A minibinder against a Vibrio leucine-rich repeat protein

The surface covered by the binder was a patch of loops and short stretches of strand on a leucine-rich repeat domain-containing protein from Vibrio. It was rich in aspartate and glutamate, with tyrosine and aliphatic side chains among them. The target sequence shown may be only one domain of that protein. No affinity measurements underlie this account: all structures and outcomes were predictions.

Target sequence: MIQPHTLTLDDVSFDKSTGSIEVYEGKYKHIIIPDNFEGVPVTEIDDYAFSEVEDRDISKYPLYSVVIPGSIENIGEGAFQRNNLSHVVLPDSVSRINDYAFADNALECVHIPDSVLEIGEEAFSNNALTSLTIPQTVTYLGENAFLNNPLTSDKPIYGFDYREYGTEIDFADL

Starting binder sequence: MSRRFEYYLKLLRLSRADGITYLEFKRAWKAAKASGESFDTVVAKRYGDEHSGAVEKLKEVKP

In silico complex, binder last:
């Protein structure tokens, strides 16, 4: 059994003034993000913080698992883009999942908690999701948020009232 | 790969080629997003003295 690594300040660039993980600089593929560094709550994962970016000096070790702490409120643009995540638990503190946040992973399922207000453009595109429930609390669903997932046409999309926002949902976009 | 991610990577590569660190790049990206200024303008303000060559190349990259 692989023991996940709990991140320390040696693994990340962390902005204590905002509670944001700016960059993951470690090499571990199975990680636990702690709920604080030195007493400062971890509330944000910055844009592309854990994404695989093919930089010469940044780790070439895509993530296979991540534990996201209950202190996280915002998951930034592309924060986990291009990893090998098959599962992720979104804590009930999360209010915003930004554009591309989990794009290009291997997610087989995801539970979107009732805390989530916004799901960005392509936030879960190119995954392996077979079913999906969008809670009524989501007031913004970005274009192609679930593009290229093996969702079935027989599965209902619960909780989203697109009539209120004037947007027709194209099931091919899910 | 999304057009947004390709844009991000192109800016990153140009910045890194001129010696801008990854953390410096990330902070400029965040500042540009918050201010609405173009990325090249933010780099010029923050790092222009040492990275004028990068600034000129960054001006040519469009989202």
């Amino acid at each position: 059994m692989i023991q996940p690594h709990t991140l320390t300040l040696d693994d990340v660039s962390f902005d204590k003034s905002t509670g944001s993980i700016e960059v993951y600089e470690g090499k571990y593929k199975h990680i636990i993000i702690p709920d604080n560094f030195e007493g400062v709550p971890v509330t944000e994962i910055d844009d592309y913080a854990f994404s695989e970016v093919e930089d010469r000096d940044i780790s070439k070790y895509p993530l296979y698992s991540v534990v996201i702490p209950g202190s996280i409120e915002n998951i930034g643009e592309g924060a986990f883009q291009r990893n090998n995540l098959s599962h992720v638990v979104l804590p009930d503190s999360v209010s915003r999942i930004n554009d591309y946040a989990f794009a290009d992973n291997a997610l087989e399922c995801v539970h979107i908690p009732d805390s989530v207000l916004e799901i960005g453009e392509e936030a879960f595109s190119n995954n392996a999701l077979t079913s999906l429930t969008i809670p009524q609390t989501v007031t913004y669903l970005g274009e192609n948020a679930f593009l290229n997932n093996p969702l079935t046409s027989d599965k209902p999309i619960y909780g989203f009232d697109y009539r209120e926002y004037g947007t027709e949902i194209d099931f091919a976009d899910l | 790969m999304s057009r947004r991610f390709e844009y991000y990577l192109k800016l990153l590569r140009l910045s890194r080629a001129d010696g801008i660190t990854y953390l410096e790049f990330k902070r400029a990206w965040k500042a540009a997003k918050a201010s609405g200024e173009s990325f090249d303008t933010v780099v010029a303000k923050r790092y222009g003295d040492e990275h004028s060559g990068a600034v000129e190349k960054l001006k040519e990259v469009k989202p």

The 63-residue binder met the target mainly through two helices. The first lay against target Y48, V53 and Y100, and the second ran past target E22, V23 and D47. Each round tested an edit on the baseline, meaning the best design so far, which was initially the starting design. All edits were to the binder.

Round 1. The edit S2I replaced a serine in the N-terminal loop that rested against target Y100. It was predicted to weaken binding. The variant could not be placed confidently on the target, so its contacts were unknown. A larger, branched side chain may have fitted poorly beside the tyrosine ring. S2 was kept.

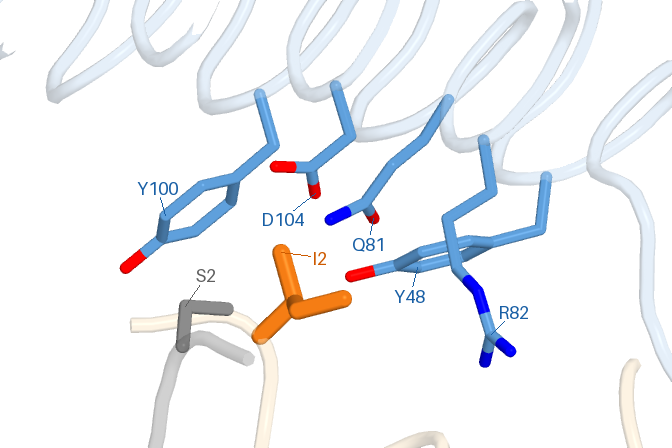
The S2I edit near target Y48, Q81, R82, Y100 and D104, with the old side chain in gray, the new one in orange and target residues in blue. The close-ups each come from a single predicted structure, whose polar contacts are dashed; a bond that most other predictions lack is treated as absent in the text.

Round 2. In the first helix, L12V shortened a leucine that lay against target V53. The calculation disfavored the change. V12 made no consistent contact with the target, although binder R4 gained a contact with target D99. Valine was probably too short to reach V53, and the leucine stayed.

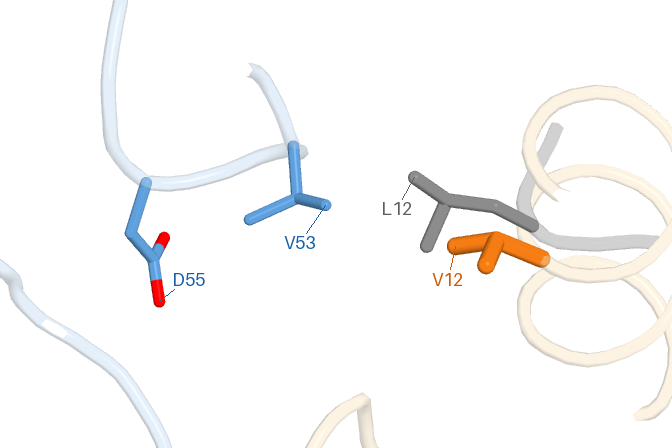
The L12V edit, shown with target V53 and D55.

Round 3. Y7F removed the hydroxyl from a first-helix tyrosine that had no regular contact with the target. The edit was predicted to be deleterious and was dropped. No reliable model of the complex emerged, and the known contacts did not explain the loss.

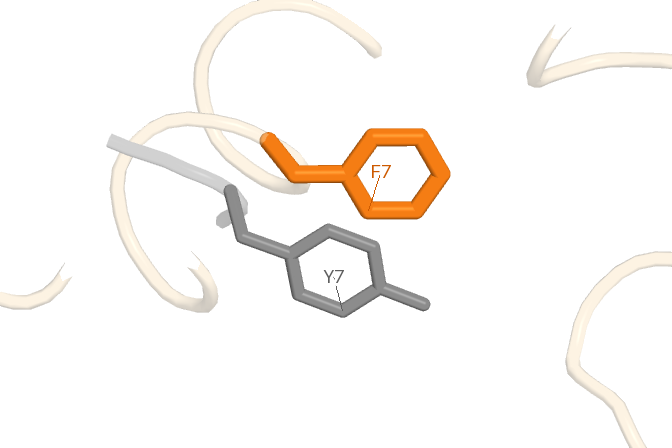
The Y7F edit, with no target residue close enough to be drawn.

Round 4. L12F put an aromatic ring in place of the leucine touching target V53. This was predicted to diminish binding, and L12 remained. The position of the variant on the target was uncertain. Since both a smaller and a larger hydrophobic residue had fared worse, the site seemed to select for the size and shape of leucine.

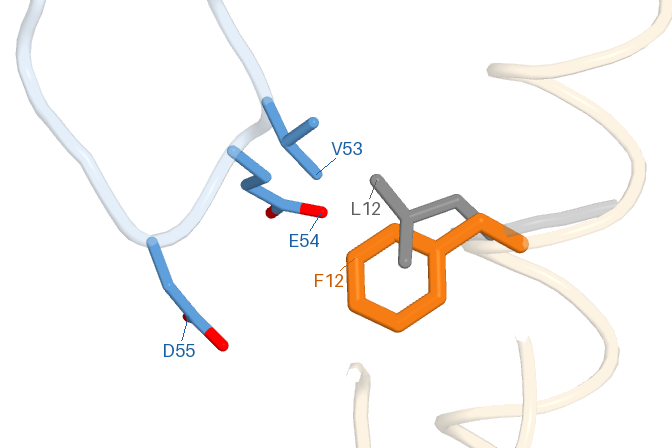
The L12F edit beside target V53, E54 and D55.

Round 5. One helical turn earlier, L9 also leaned on target V53, and L9N exchanged it for a polar amide. The edit was predicted to be highly damaging and was discarded. The calculation found no dependable binding arrangement. Asparagine probably made a poor partner for the methyl groups of valine, which offer no hydrogen bonds to repay its loss of water.

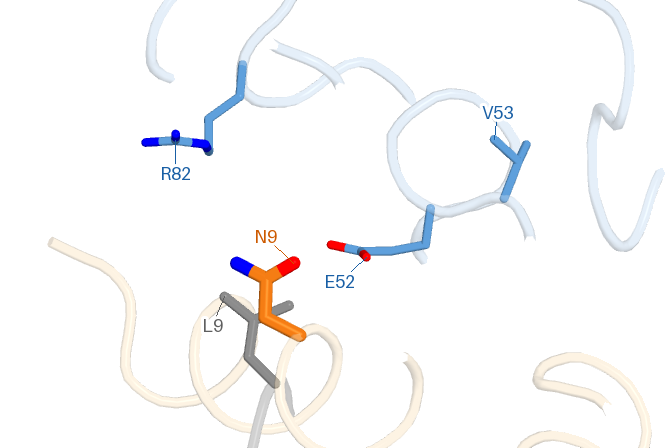
The L9N edit with target E52, V53 and R82.

Round 6. F5K substituted lysine for the first-helix phenylalanine nestled among target Y48, V53, Q81 and R82. Binding was predicted to weaken sharply, so F5 was retained. Although the complex was too uncertain to interpret, a flexible chain seemed unlikely to fill the space of the ring. It may also have brought a positive charge close to R82.

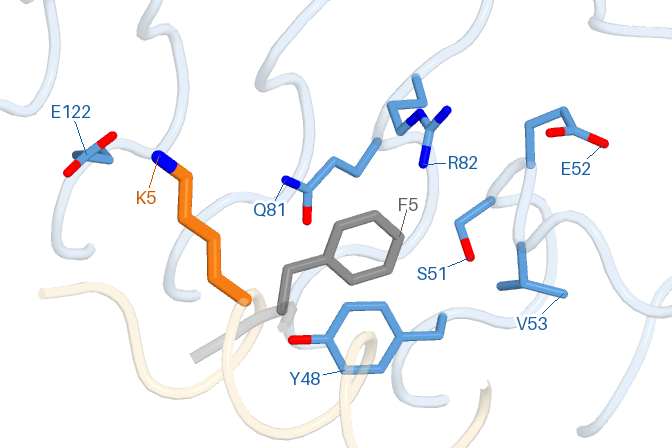
The F5K variant laid onto the earlier design's pose, with target Y48, S51, E52, V53, Q81, R82 and E122.

Round 7. L9I replaced the leucine against target V53 with its isomer. The edit was disfavored by the calculation, though less severely than asparagine, and was not adopted. No trustworthy placement was obtained. Hydrophobicity alone was apparently insufficient, perhaps because isoleucine branches next to the backbone and presents a different shape.

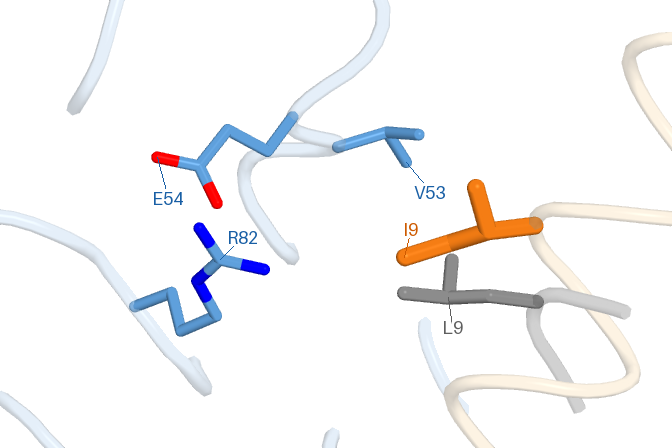
The L9I edit near target V53, E54 and R82.

Round 8. Farther along the first helix, R16 formed salt bridges with target D55 and D57, and R16H changed it to histidine. The substitution was predicted to be damaging, and the arginine stayed. The new contacts could not be established. Histidine is shorter and mostly uncharged at neutral pH, so it probably paired less well with this acidic loop.

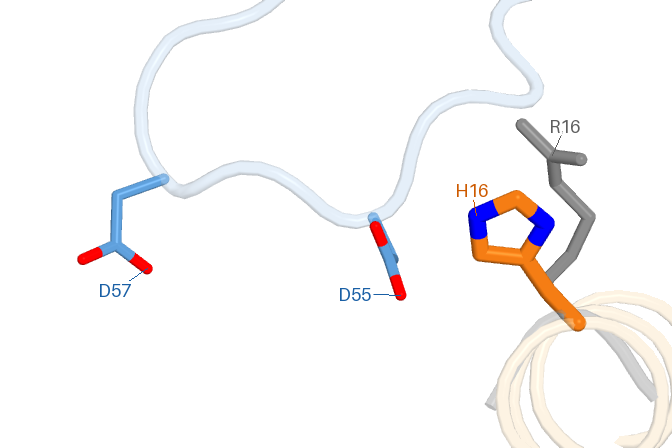
The R16H edit with target D55 and D57.

Round 9. R4L altered a first-helix arginine that lay against target E77 and Y100 and formed a salt bridge with E77. Leucine was predicted to diminish binding and was set aside. The binder had no well-defined position in this model. Leucine could not have supplied the charge pairing with E77, which was a plausible cause.

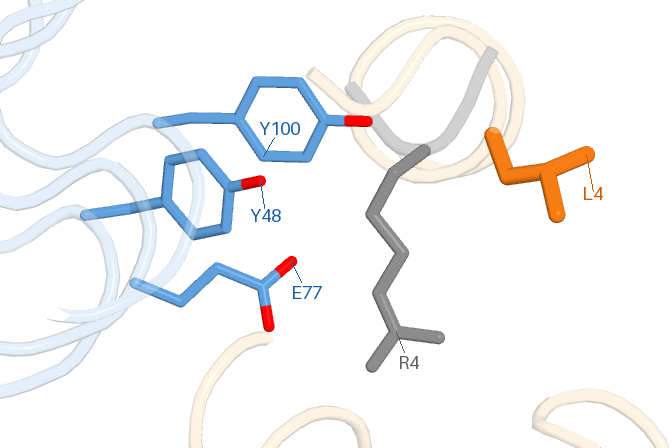
The R4L edit beside target Y48, E77 and Y100.

Round 10. R4Y offered an aromatic ring and a hydroxyl in place of the same arginine, the partner of target E77 and Y100. This edit was strongly disfavored by the calculation, and R4 was kept. Again the complex could not be modelled with confidence. Tyrosine lacked the positive charge, and its rigid ring may also have been hard to accommodate beside Y100.

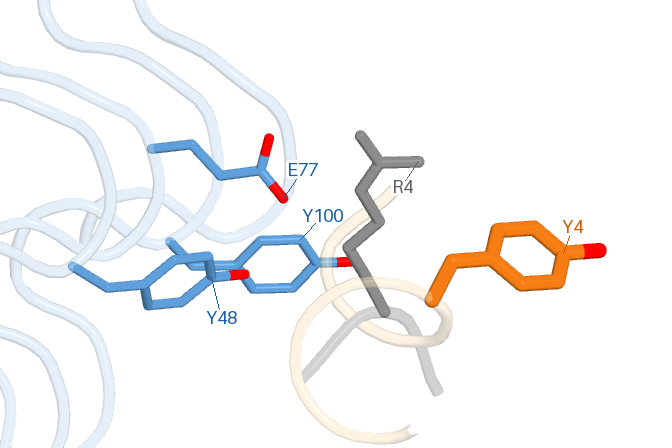
The R4Y variant laid onto the earlier design's pose, with target Y48, E77 and Y100.

Round 11. In the second helix, K33R changed a lysine whose charge paired with target D47 and E77. The edit was predicted to be neutral. R33 kept the salt bridge to E77 but not that to D47, while binder R13 acquired one with target E54. Either basic residue seemed adequate here, and with no clear gain the baseline retained K33.

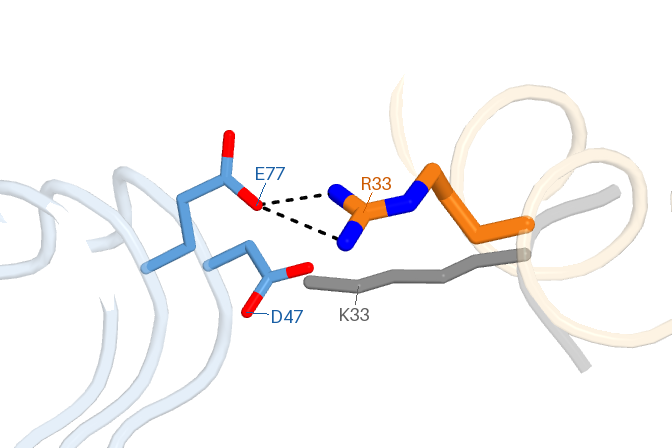
The K33R edit with target D47 and E77.

Round 12. Y22D replaced a second-helix tyrosine, which lay across target V23, V53 and I58, with a small acidic residue. The change was predicted to strengthen binding, and the variant became the baseline. D22 only grazed V23. Elsewhere, binder R13 gained a hydrogen bond to the backbone of target V53 and a salt bridge with target D55, although it also approached the like-charged target R82. Binder K26 lost its hydrogen bond to the backbone of target D47. Removing the ring may have let the binder settle differently, so that the benefit came through R13 more than through the aspartate itself.

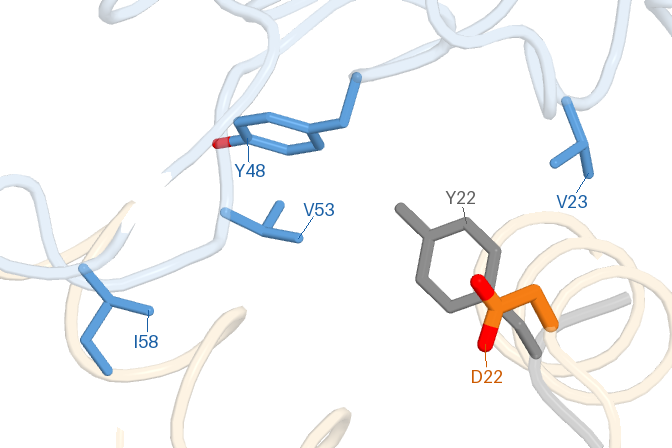
The Y22D edit among target V23, Y48, V53 and I58.

Round 13. On the baseline carrying Y22D, Y8V removed a first-helix ring that rested on target Y48. The edit was predicted to be severely deleterious and was rejected. The resulting model was too uncertain to show contacts. Valine probably could not reproduce the broad surface that tyrosine offered to Y48.

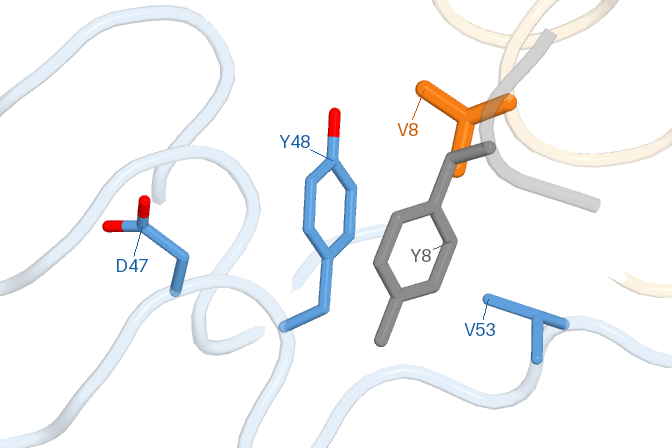
The Y8V edit near target D47, Y48 and V53.

Round 14. R16Y replaced the arginine that, in this baseline, formed a salt bridge with target E54. Tyrosine was predicted to diminish binding greatly, and R16 stayed. Y16 lay against target R56 instead, and binder K30 came to touch target D46. Binder R13 moved away from target R82, and the hydrogen bonds from R13 and binder K26 to the backbone of target V53 and E22, respectively, were lost. Together with the histidine result, this suggested that the acidic loop needed a long, positively charged partner.

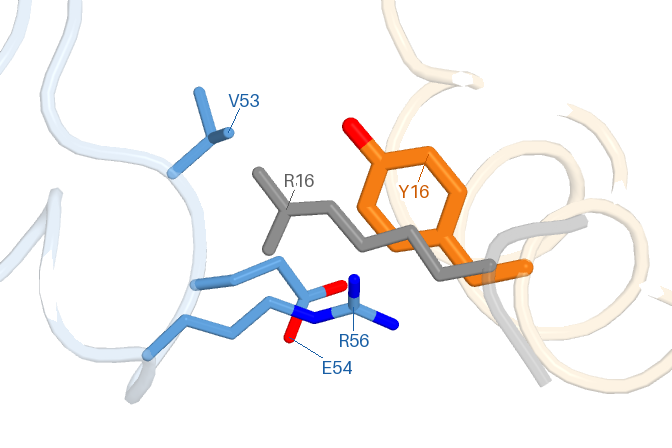
The R16Y edit with target V53, E54 and R56.

Round 15. R27H changed a second-helix arginine that was paired with target E22. The calculation disfavored it, leaving the baseline unchanged. H27 still reached E22, but through a hydrogen bond in place of the salt bridge. Binder K26 regained its bond to the backbone of target D47, and binder K30 touched target D46. However, binder R13 lost its bond to the backbone of target V53, and binder L23 parted from target S13. The weaker charge pairing and these losses probably outweighed the gains.

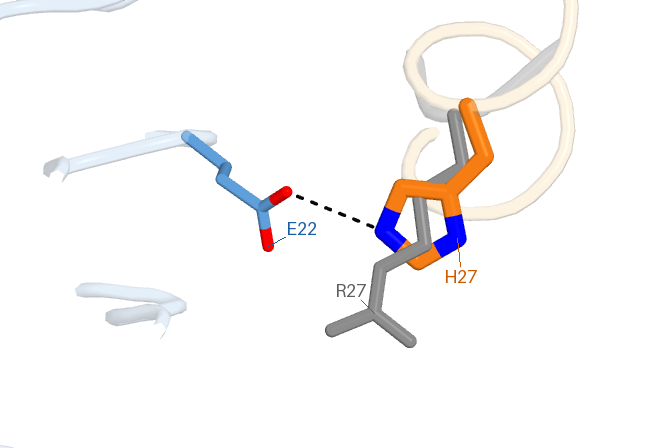
The R27H edit beside target E22.

Round 16. L9A trimmed the leucine against target V53 to a methyl group. This edit was predicted to weaken binding and was not carried forward. A9 still touched V53, presumably over a smaller area. Across the variants at this position, polarity appeared most costly, while a nonpolar residue of different size or shape also fell short of leucine.

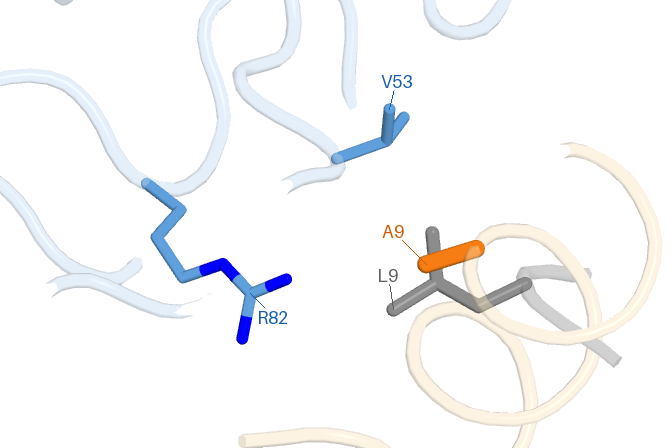
The L9A edit with target V53 and R82.

Round 17. R4K exchanged one basic residue for another where arginine touched target Y100 and paired with target E77. Lysine was predicted to be damaging, so R4 remained. K4 preserved those contacts and added a salt bridge to target D99, while binder R13 lost its hydrogen bond to the backbone of target V53. The local contacts did not account for the result. Given the leucine and tyrosine outcomes as well, the flat guanidinium group may have mattered in addition to its charge.

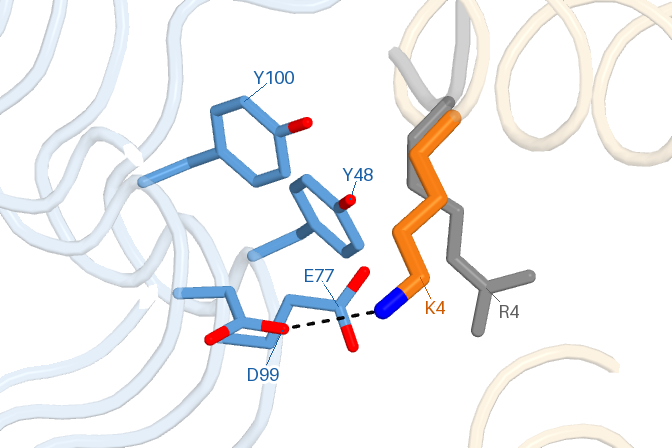
The R4K edit among target Y48, E77, D99 and Y100.

Round 18. K26H replaced a second-helix lysine that touched target V23 and Y48 and hydrogen-bonded to the backbone of target E22 and Y48. The edit was predicted to boost binding substantially and joined Y22D in the baseline. H26 kept the bond to the E22 backbone, lay against E22 and target D46, and hydrogen-bonded to D46. One turn away, binder K30 gained close contact with D46 and target D47, including a salt bridge to D47. Binder R4 no longer pressed against target E77, though their salt bridge persisted, and binder R13 moved clear of target R82. The compact imidazole, able to hydrogen-bond through either nitrogen, may have linked E22 and D46 while seating K30 more favorably.

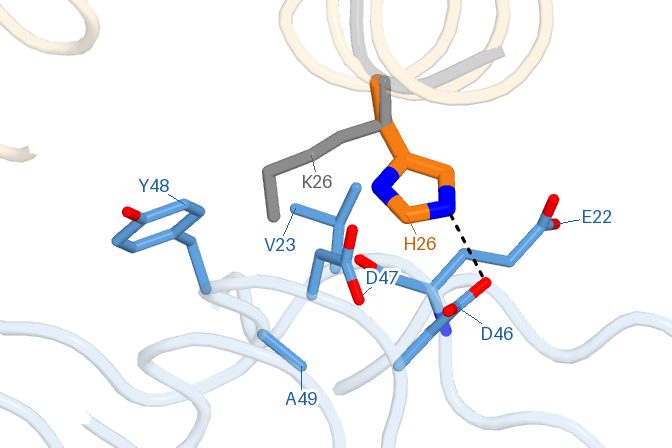
The K26H edit with target E22, V23, D46, D47, Y48 and A49.

Round 19. K30N substituted a short, neutral amide for the second-helix lysine that now touched target D46 and D47 and formed salt bridges with both. It was predicted to weaken binding markedly, and K30 was kept. The variant had no reliable placement on the target. Asparagine probably lacked both the reach and the charge to engage the adjacent aspartates.

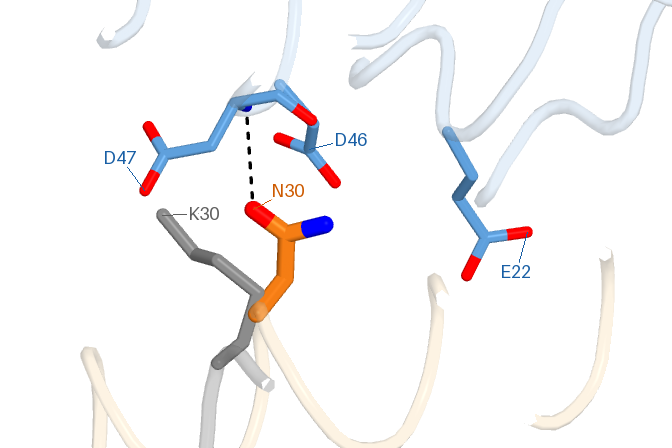
The K30N edit near target E22, D46 and D47.

The best design overall was that of round 18, which differed from the start by Y22D and K26H. It was predicted to bind far better than the starting design, and its interface was modelled with confidence.

Final binder sequence: MSRRFEYYLKLLRLSRADGITDLEFHRAWKAAKASGESFDTVVAKRYGDEHSGAVEKLKEVKP

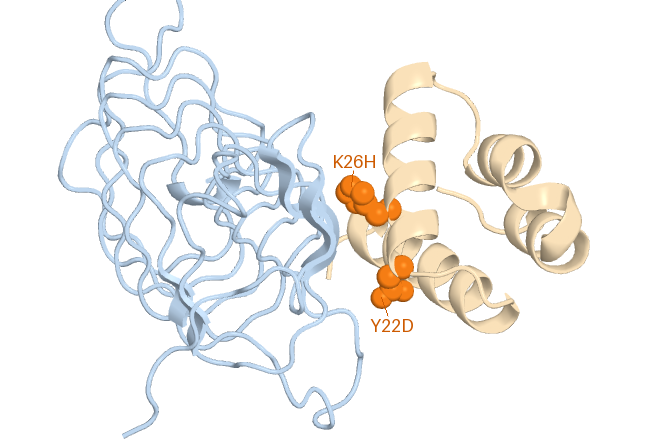
The whole final complex, with the target in pale blue, the binder in pale orange and the side chains that differ from the start as orange spheres.

The predictions favored a binder with a closely fitted nonpolar center bordered by basic residues. In the first helix, the aromatic F5 and Y8 covered target Y48, with F5 also meeting target Q81 and R82, while L9 and L12 supplied leucine's particular shape to target V53. Around this center, arginine was preferred at binder position 4 for target E77 and Y100, at 16 for target E54 and its loop, and at 27 for target E22. Target D46 and D47 were best served by histidine at binder position 26 and lysine at 30, and either lysine or arginine suited position 33. Binder R13, L23 and W29 also contacted the target but were never edited, so their preferences remained unknown.

The calculations argued against polar, charged or reshaped side chains in the nonpolar center, and against neutralizing the basic residues at binder positions 4, 16, 27 and 30. They also favored keeping S2 and Y7. More contact was not always an advantage, since aspartate was preferred at position 22 over a tyrosine that touched much more of the target.